# Antibody Fv design against an Lsr2 family protein

The target was an Lsr2 family protein from Curtobacterium.

Target sequence (residues cited without a prefix): MAQKVTVQLVDDLDDSPIAPGEGRTVEFAFDGSSYEIDLTDDNVDKFREAISDYVAAARKVSGRRSGGAAPKSAPKRGNSEELAKIREWAKENGYEVSTRGRISTQVQEAYAAAH

Starting Fv (heavy chain H: and light chain L:, each numbered sequentially): VH: QVQLQQSDAELVKPGASVKISCKASGYIFTLYTMHWVKQKPEQGLEWIGYINPYEDRIKYNEKFKGKATLTADKSSSTAYMQLNSLTSEDSAVYFCKMGSKHYWGQGTTLTVSS VL: DIVMTQSQKFMSTSLGNRVSVTCKASQNVNNYLAWFQQKPGQSPKTLIYSASTRFSGVPDRFTGSGSGTDFTLTINNVQSEDLAEYFCQQDDKRPVTFGGGTKLEIK

Structure prediction before any mutation:
Amino acid sequence: MAQKVTVQLVDDLDDSPIAPGEGRTVEFAFDGSSYEIDLTDDNVDKFREAISDYVAAARKVSGRRSGGAAPKSAPKRGNSEELAKIREWAKENGYEVSTRGRISTQVQEAYAAAH
Amino acid sequence: QVQLQQSDAELVKPGASVKISCKASGYIFTLYTMHWVKQKPEQGLEWIGYINPYEDRIKYNEKFKGKATLTADKSSSTAYMQLNSLTSEDSAVYFCKMGSKHYWGQGTTLTVSS
Amino acid sequence: DIVMTQSQKFMSTSLGNRVSVTCKASQNVNNYLAWFQQKPGQSPKTLIYSASTRFSGVPDRFTGSGSGTDFTLTINNVQSEDLAEYFCQQDDKRPVTFGGGTKLEIK
């Protein structure tokens, strides 16, 4: 008699089954610790939305800057022409921007995705 | 200010297709799912599905598989819903809705008339 | 599918009164419960999300309570502009499902 063994991945949060080709392992870090969690697609979306306000307000840090590299979170003042382009585009697309100062991570990422 | 601006009302014949748009502004489009909801007169609300615009991942209500096709364009921050093989049962108001933040579009009225 | 039941299809009250709209889920939906207000010809407007969190700009006379399967929207000091239909929604599990609605009339 032949025997079939099927491995069923489950969501770590609620034990829901994860079908092959669906869901994924989400990696994140918080307070100096790294975590992995297996999630259904729906729970990936819930996780993304739960942290979205923090991501929108935060300053994105490149992985190449880990280990104490100099901060590169704001555009340099010498790039005023590029900042003006970003501000003009943001206004045309319904984002709130100041005429001076820092451009939020939200606006910078939206601009980069469109260009 | 978060705004979801939907395309104008449509009047179409049975058997046609229609594509309804929902332009998002005032937030990072890829951080939230975009949902679609159907409301017929005198009836409740029915969930059609959502799209995750970060990776174009889509979940449908089984009732609407084959009827609805969801897409998104990150460069214009616009979600789309195409409805195929239209019948009078598809006549309704269709809303887009931002996932967990629960902002609603103004609605798009679809009338399918022979 | 999770069935969301609003047992009160119609409710009638007077200005200044307190009313409670109930919503029962057929399975545990934790706190993934929202309340919407809809007036004729308009899109739904969000009142409450996460069971008890007031949406921006919603008066504090609207209160959401409950968790799991039993949820309540309470409207204190009912005003004339509260004439509307009220829906609950769960989005803990797919498909997302809505209650049948409760129409509030004001005498």

All structures and outcomes here were computed, and none was measured in an assay.

## Trial 1: H:Y54S

H:Y54, in CDR-H2, rested against the target's R48. The predicted outcome of swapping it for serine was a decline in binding. The variant could not be placed reliably on the target. Serine probably offered too little surface to cover the long arginine side chain.

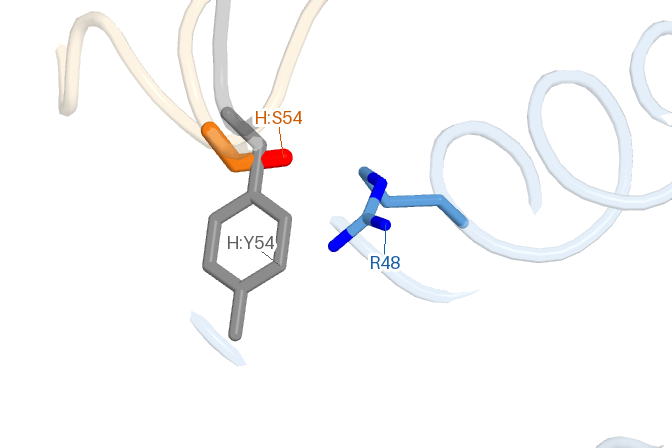
H:Y54S beside R48, with the old side chain in gray, the new one in orange and target residues in blue. Only one of the repeated predictions is pictured each time, with dashes for its possible hydrogen bonds; some don't hold up in repeat predictions, and the text doesn't count them.

## Trial 2: H:L31T

H:L31, in CDR-H1, lay against S52 and V55 on a target helix. By the model's reckoning, the threonine variant was a weaker binder than the working design. Its placement was uncertain, but a shorter, more polar side chain plausibly gave up hydrophobic contact with V55.

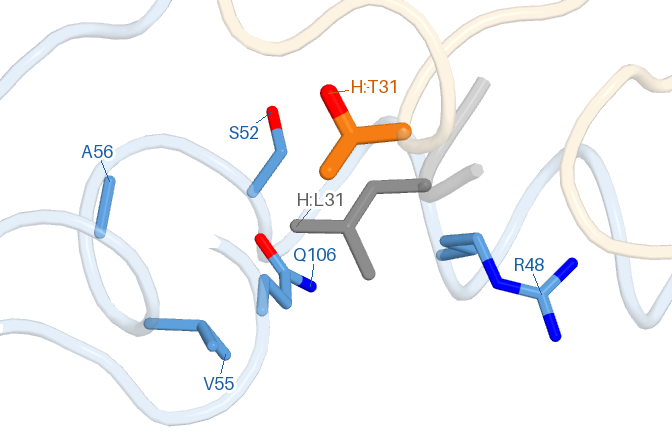
H:L31T with R48, S52, V55 and A56.

## Trial 3: H:Y32R

H:Y32, in CDR-H1, contacted E49 and S52 and hydrogen-bonded to S52 and D53. With arginine there, predicted affinity was about unchanged, and the swap was not kept. H:R32 preserved the E49 and S52 interactions and formed a salt bridge with D53. That gain may have been offset elsewhere, since H:S100 stopped hydrogen-bonding to E49 and L:R94 no longer lay against D42.

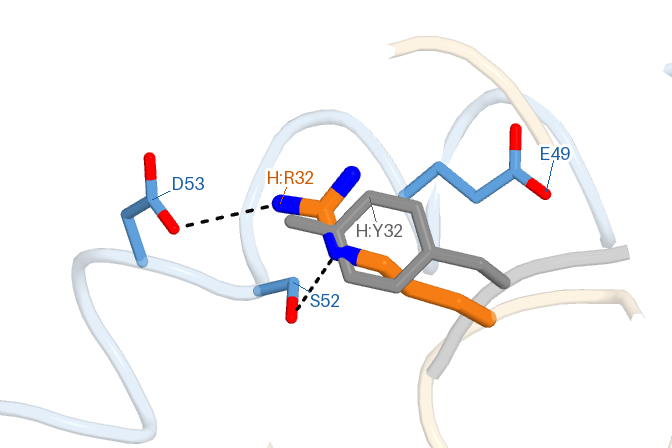
H:Y32R with E49, S52 and D53.

## Trial 4: H:T33D

H:T33, in CDR-H1, touched D45 and hydrogen-bonded to E49 through its backbone and side chain. When aspartate replaced it, predicted affinity fell sharply. No dependable pose emerged. A carboxylate beside these acidic target residues was probably repelled.

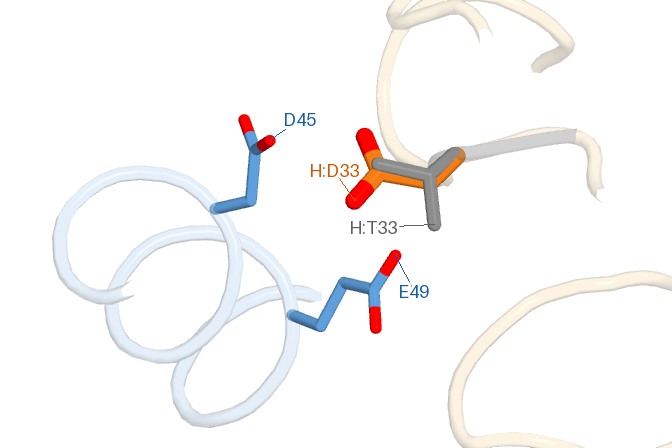
H:T33D near D45 and E49, with the variant superposed on the earlier design's pose.

## Trial 5: H:L31P

Proline replaced the leucine that met S52 and V55. Modelled target engagement was reduced relative to the working design, and the binding geometry was unresolved. Proline lacks leucine's reach and constrains the backbone, either of which could have disturbed CDR-H1.

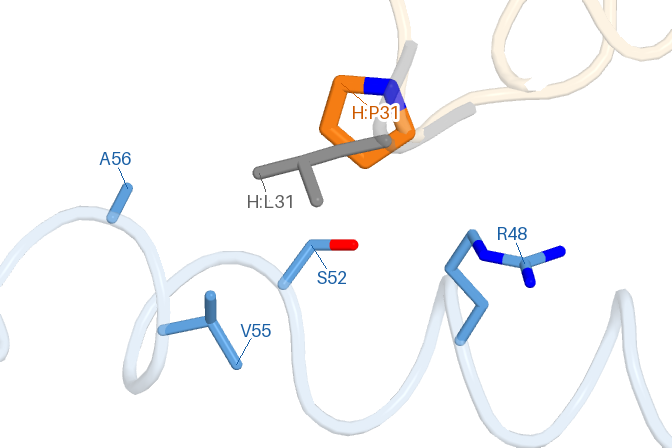
H:L31P with R48, S52, V55 and A56.

## Trial 6: H:L31F

The same leucine, facing S52 and V55, became phenylalanine. Binding was predicted to be comparable, so leucine stayed. The ring kept those contacts and also reached R48 and I51. However, H:Y32 lost its hydrogen bonds to S52 and D53, and H:S100 its packing against E49, which may have cancelled the benefit.

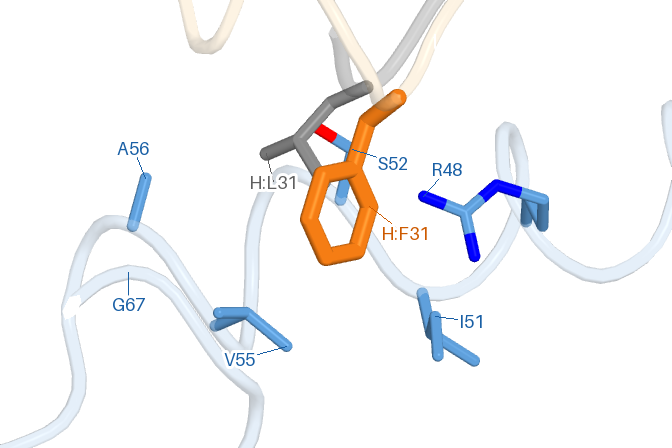
H:L31F with R48, I51, S52 and V55.

## Trial 7: H:G99L

H:G99, in CDR-H3, only grazed E49. The computed outcome of swapping in leucine was a decline in binding. The model found no reliable arrangement for the complex. Leucine may have crowded the area around E49 or disfavored a loop shape that glycine allowed.

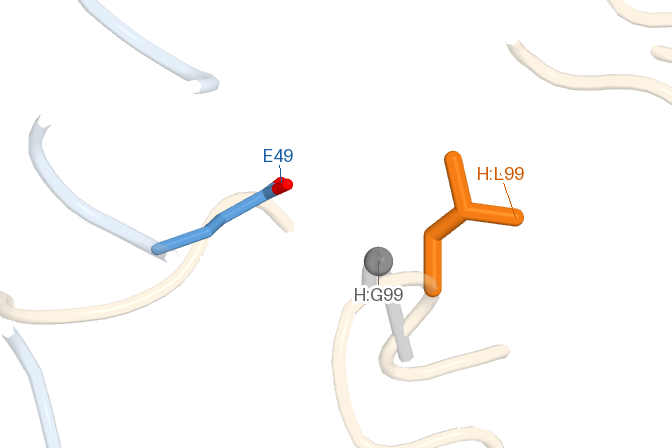
H:G99L beside E49.

## Trial 8: H:T33R

Arginine replaced the threonine that touched D45 and hydrogen-bonded to E49. The model rated this variant a much stronger binder, and it became the working design. H:R33 retained the D45 contact and the backbone bond to E49, while its side chain formed a salt bridge with E49. Nearby, H:L31 gained contact with R48, although H:Y32 lost its bond to D53 and H:Y50 its packing against D45. Given the opposite result with aspartate, charge complementarity was the likely cause.

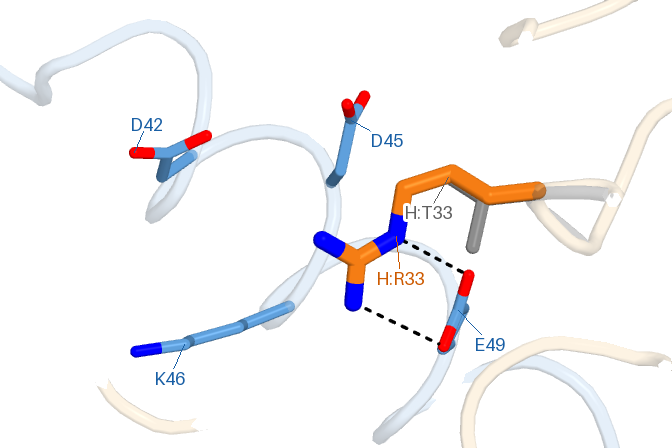
H:T33R with D42, D45, K46 and E49.

## Trial 9: H:N52L

H:N52, in CDR-H2, sat against D45 and hydrogen-bonded to it. Once leucine was in the sequence, predicted affinity was far lower. The pose was uncertain. Leucine is close to asparagine in size but cannot donate a side-chain hydrogen bond, so it probably left the carboxylate of D45 less well satisfied.

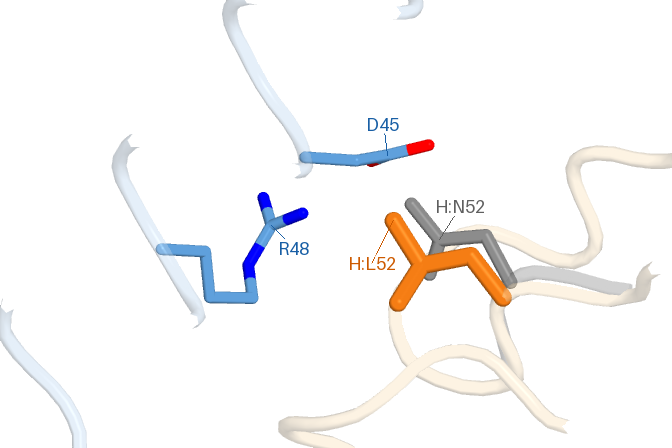
H:N52L near D45 and R48, with the variant superposed on the earlier design's pose.

## Trial 10: H:Y54H

When histidine replaced the tyrosine lying against R48, predicted affinity held, and the swap was not carried forward. H:H54 maintained the R48 contact. Set beside the serine result, this suggested that a flat ring mattered more than a hydroxyl.

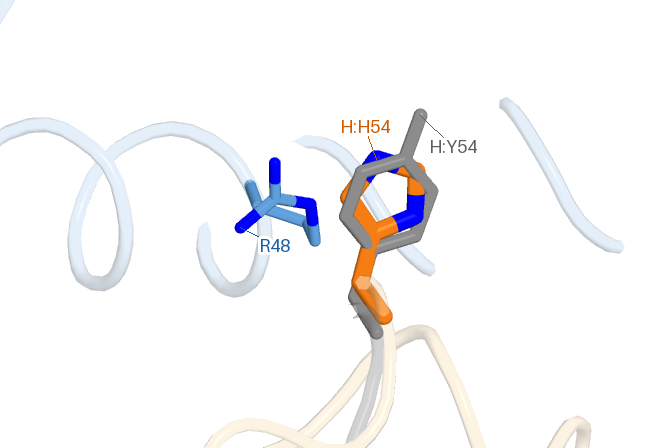
H:Y54H beside R48.

## Trial 11: H:L31F

Phenylalanine was tested again, now alongside H:R33, where H:L31 touched R48, S52 and V55. Computed target engagement was comparable to that of the working design, which kept leucine. H:F31 added contact with I51 and a main-chain hydrogen bond with E49. H:I28 reached V55, the H:T30 backbone bonded to R48, and H:Y32 exchanged its bond to S52 for one to the E49 backbone. The loop appeared to resettle without a net benefit.

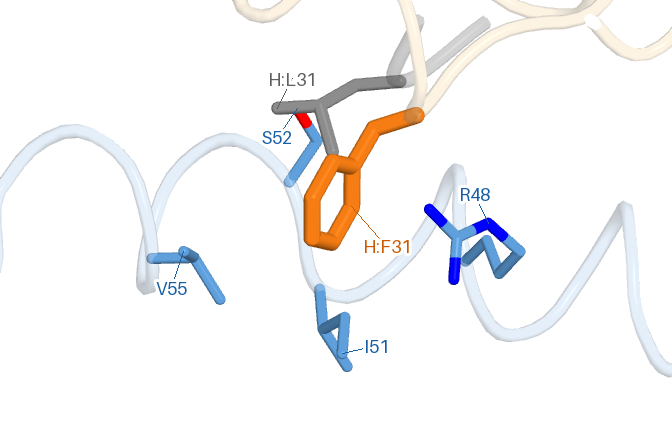
H:L31F with R48, I51, S52 and V55.

## Trial 12: H:L31Y

Tyrosine took the place of the leucine contacting R48, S52 and V55. Binding was predicted to be poorer. H:Y31 kept those partners, and H:Y32 again switched from S52 to the E49 backbone, while H:N52 and H:K59 lost packing against D45 and D41, respectively. Since phenylalanine was tolerated, the added hydroxyl may have suited this partly hydrophobic patch poorly.

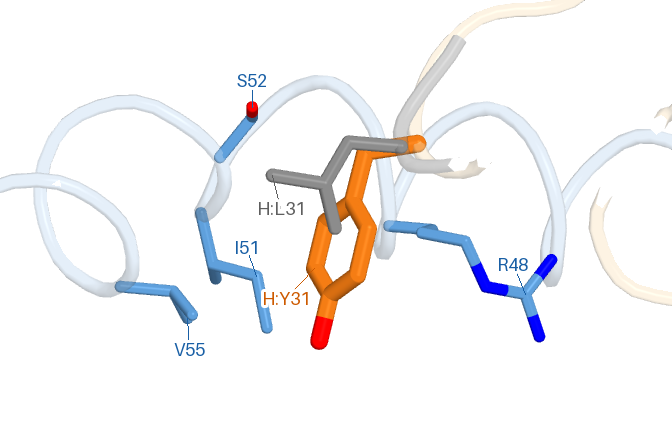
H:L31Y with R48, I51, S52 and V55.

## Trial 13: H:N52Y

The asparagine bonded to D45 was swapped for tyrosine. The predicted outcome was a steep decline in binding, and the variant had no well-defined position on the target. Tyrosine can donate a hydrogen bond, but its hydroxyl probably lay too far out to replace the compact amide.

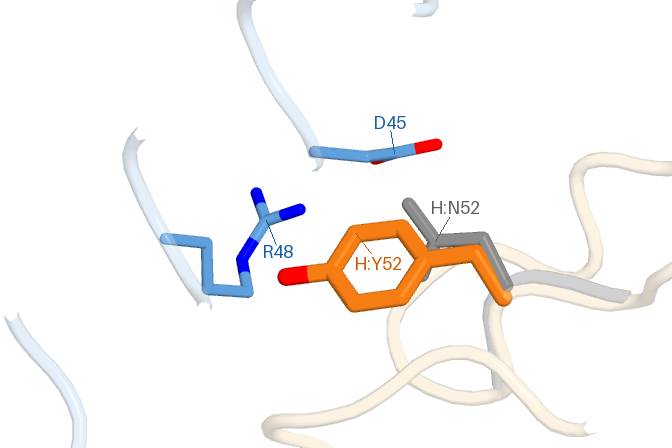
H:N52Y near D45 and R48, with the variant superposed on the earlier design's pose.

## Trial 14: H:Y54G

Glycine replaced the tyrosine covering R48. By the model's estimate, this variant was a weaker binder than the working design. H:G54 made no persistent target contact. Neighboring H:E55 moved against R48 and formed a salt bridge, but this apparently did not compensate for the missing ring.

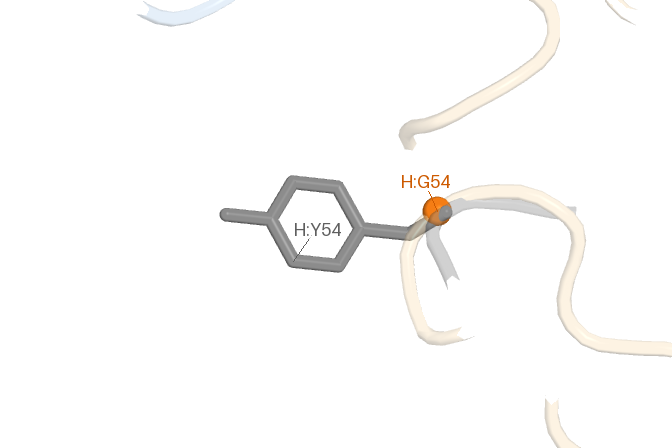
H:Y54G with the old binder superposed on the new pose and no target residue close enough to be drawn.

## Trial 15: H:R33K

H:R33 touched D45 and held E49 through a salt bridge and a backbone hydrogen bond. With lysine there, predicted affinity was essentially unchanged, and arginine was retained. H:K33 kept the backbone bond but made its salt bridge with D45, while H:Y50 lost its bond to D42. Positive charge seemed to matter more than which acid it paired with.

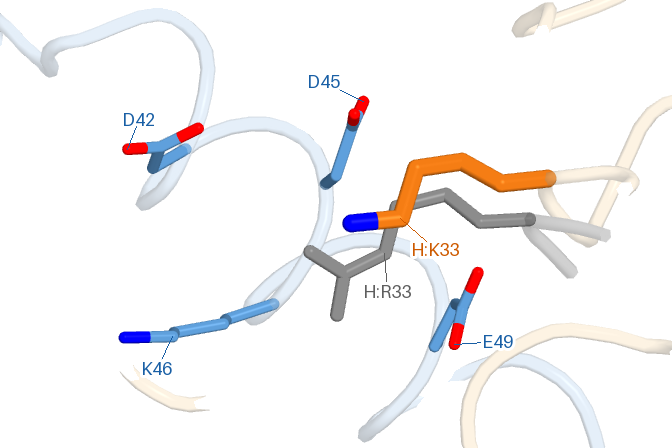
H:R33K with D42, D45, K46 and E49.

## Trial 16: H:N52M

When methionine replaced the asparagine that hydrogen-bonded to D45, predicted affinity dropped steeply. H:M52 touched D45 and R48 but formed no hydrogen bond. Together with the leucine and tyrosine results, this pointed to a need for a small, well-placed donor.

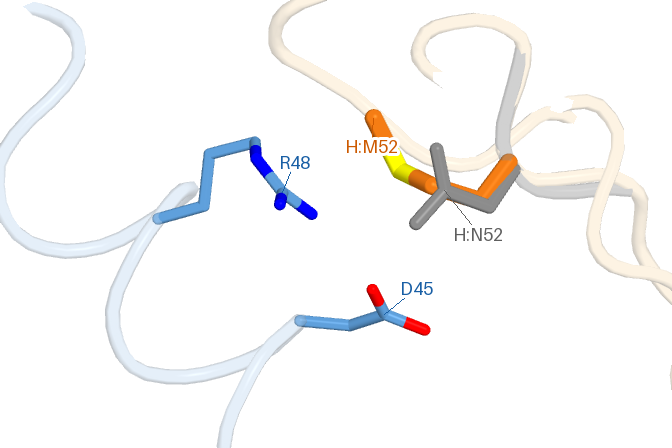
H:N52M with D45 and R48.

## Trial 17: H:E55Y

H:E55, in CDR-H2, formed a salt bridge with R24 on a target strand but also lay near the like-charged D45. With tyrosine there, modelled target engagement improved, and the variant became the working design. H:Y55 rested against R24, V44 and R48. The H:T30 backbone gained a bond to R48, H:L31 lost contact with that residue, and H:R57 was no longer close to R24 or R48. Broader packing and reduced repulsion probably outweighed the lost salt bridge.

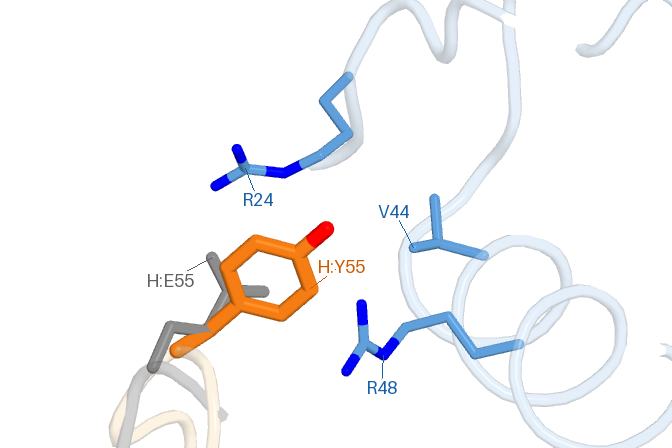
H:E55Y with R24, V44 and R48, with the old binder superposed on the new pose.

## Final design

The best design overall carried H:T33R+H:E55Y. It was predicted to bind far better than the starting Fv, with moderate confidence in the modelled interface.

Final sequence: VH: QVQLQQSDAELVKPGASVKISCKASGYIFTLYRMHWVKQKPEQGLEWIGYINPYYDRIKYNEKFKGKATLTADKSSSTAYMQLNSLTSEDSAVYFCKMGSKHYWGQGTTLTVSS VL: DIVMTQSQKFMSTSLGNRVSVTCKASQNVNNYLAWFQQKPGQSPKTLIYSASTRFSGVPDRFTGSGSGTDFTLTINNVQSEDLAEYFCQQDDKRPVTFGGGTKLEIK

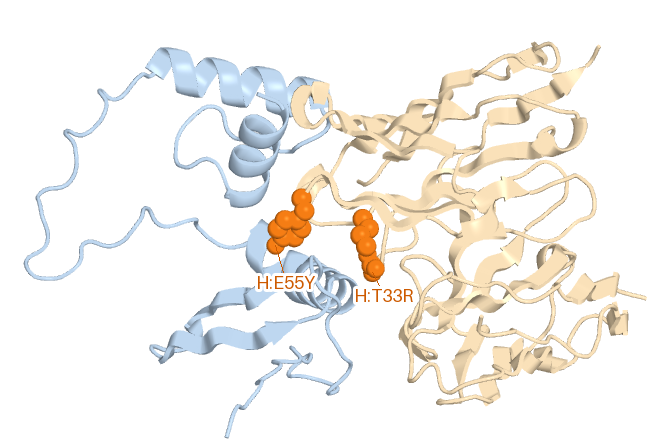
The final complex, with the target in pale blue, the binder in pale orange and the side chains of H:T33R+H:E55Y as orange spheres.

## What the target wants from a binder

The predictions favored positive charges and hydrogen-bond donors facing the target's acidic helical surface. H:33 was best served by arginine or lysine beside D45 and E49, and H:52 by asparagine bonded to D45. Other modelled polar contacts were never varied: H:Y50 with D42 and D45, H:R57 with D41 and D45, H:K59 with E22 and D41, H:S100 with E49, H:K101 with D53, L:D92 with K46, and L:R94 with D42.

Around R24, V44 and R48, the predictions favored rings: tyrosine or histidine at H:54 and tyrosine at H:55. Near V55, H:31 suited a sizeable nonpolar residue, leucine or phenylalanine, while H:32 accepted tyrosine or arginine.

They disfavored aspartate at H:33, nonpolar or bulky replacements at H:52, very small residues at H:54, leucine at H:99, and threonine, proline or tyrosine at H:31. Added contacts alone did not reliably improve predicted binding, particularly when existing hydrogen bonds were lost.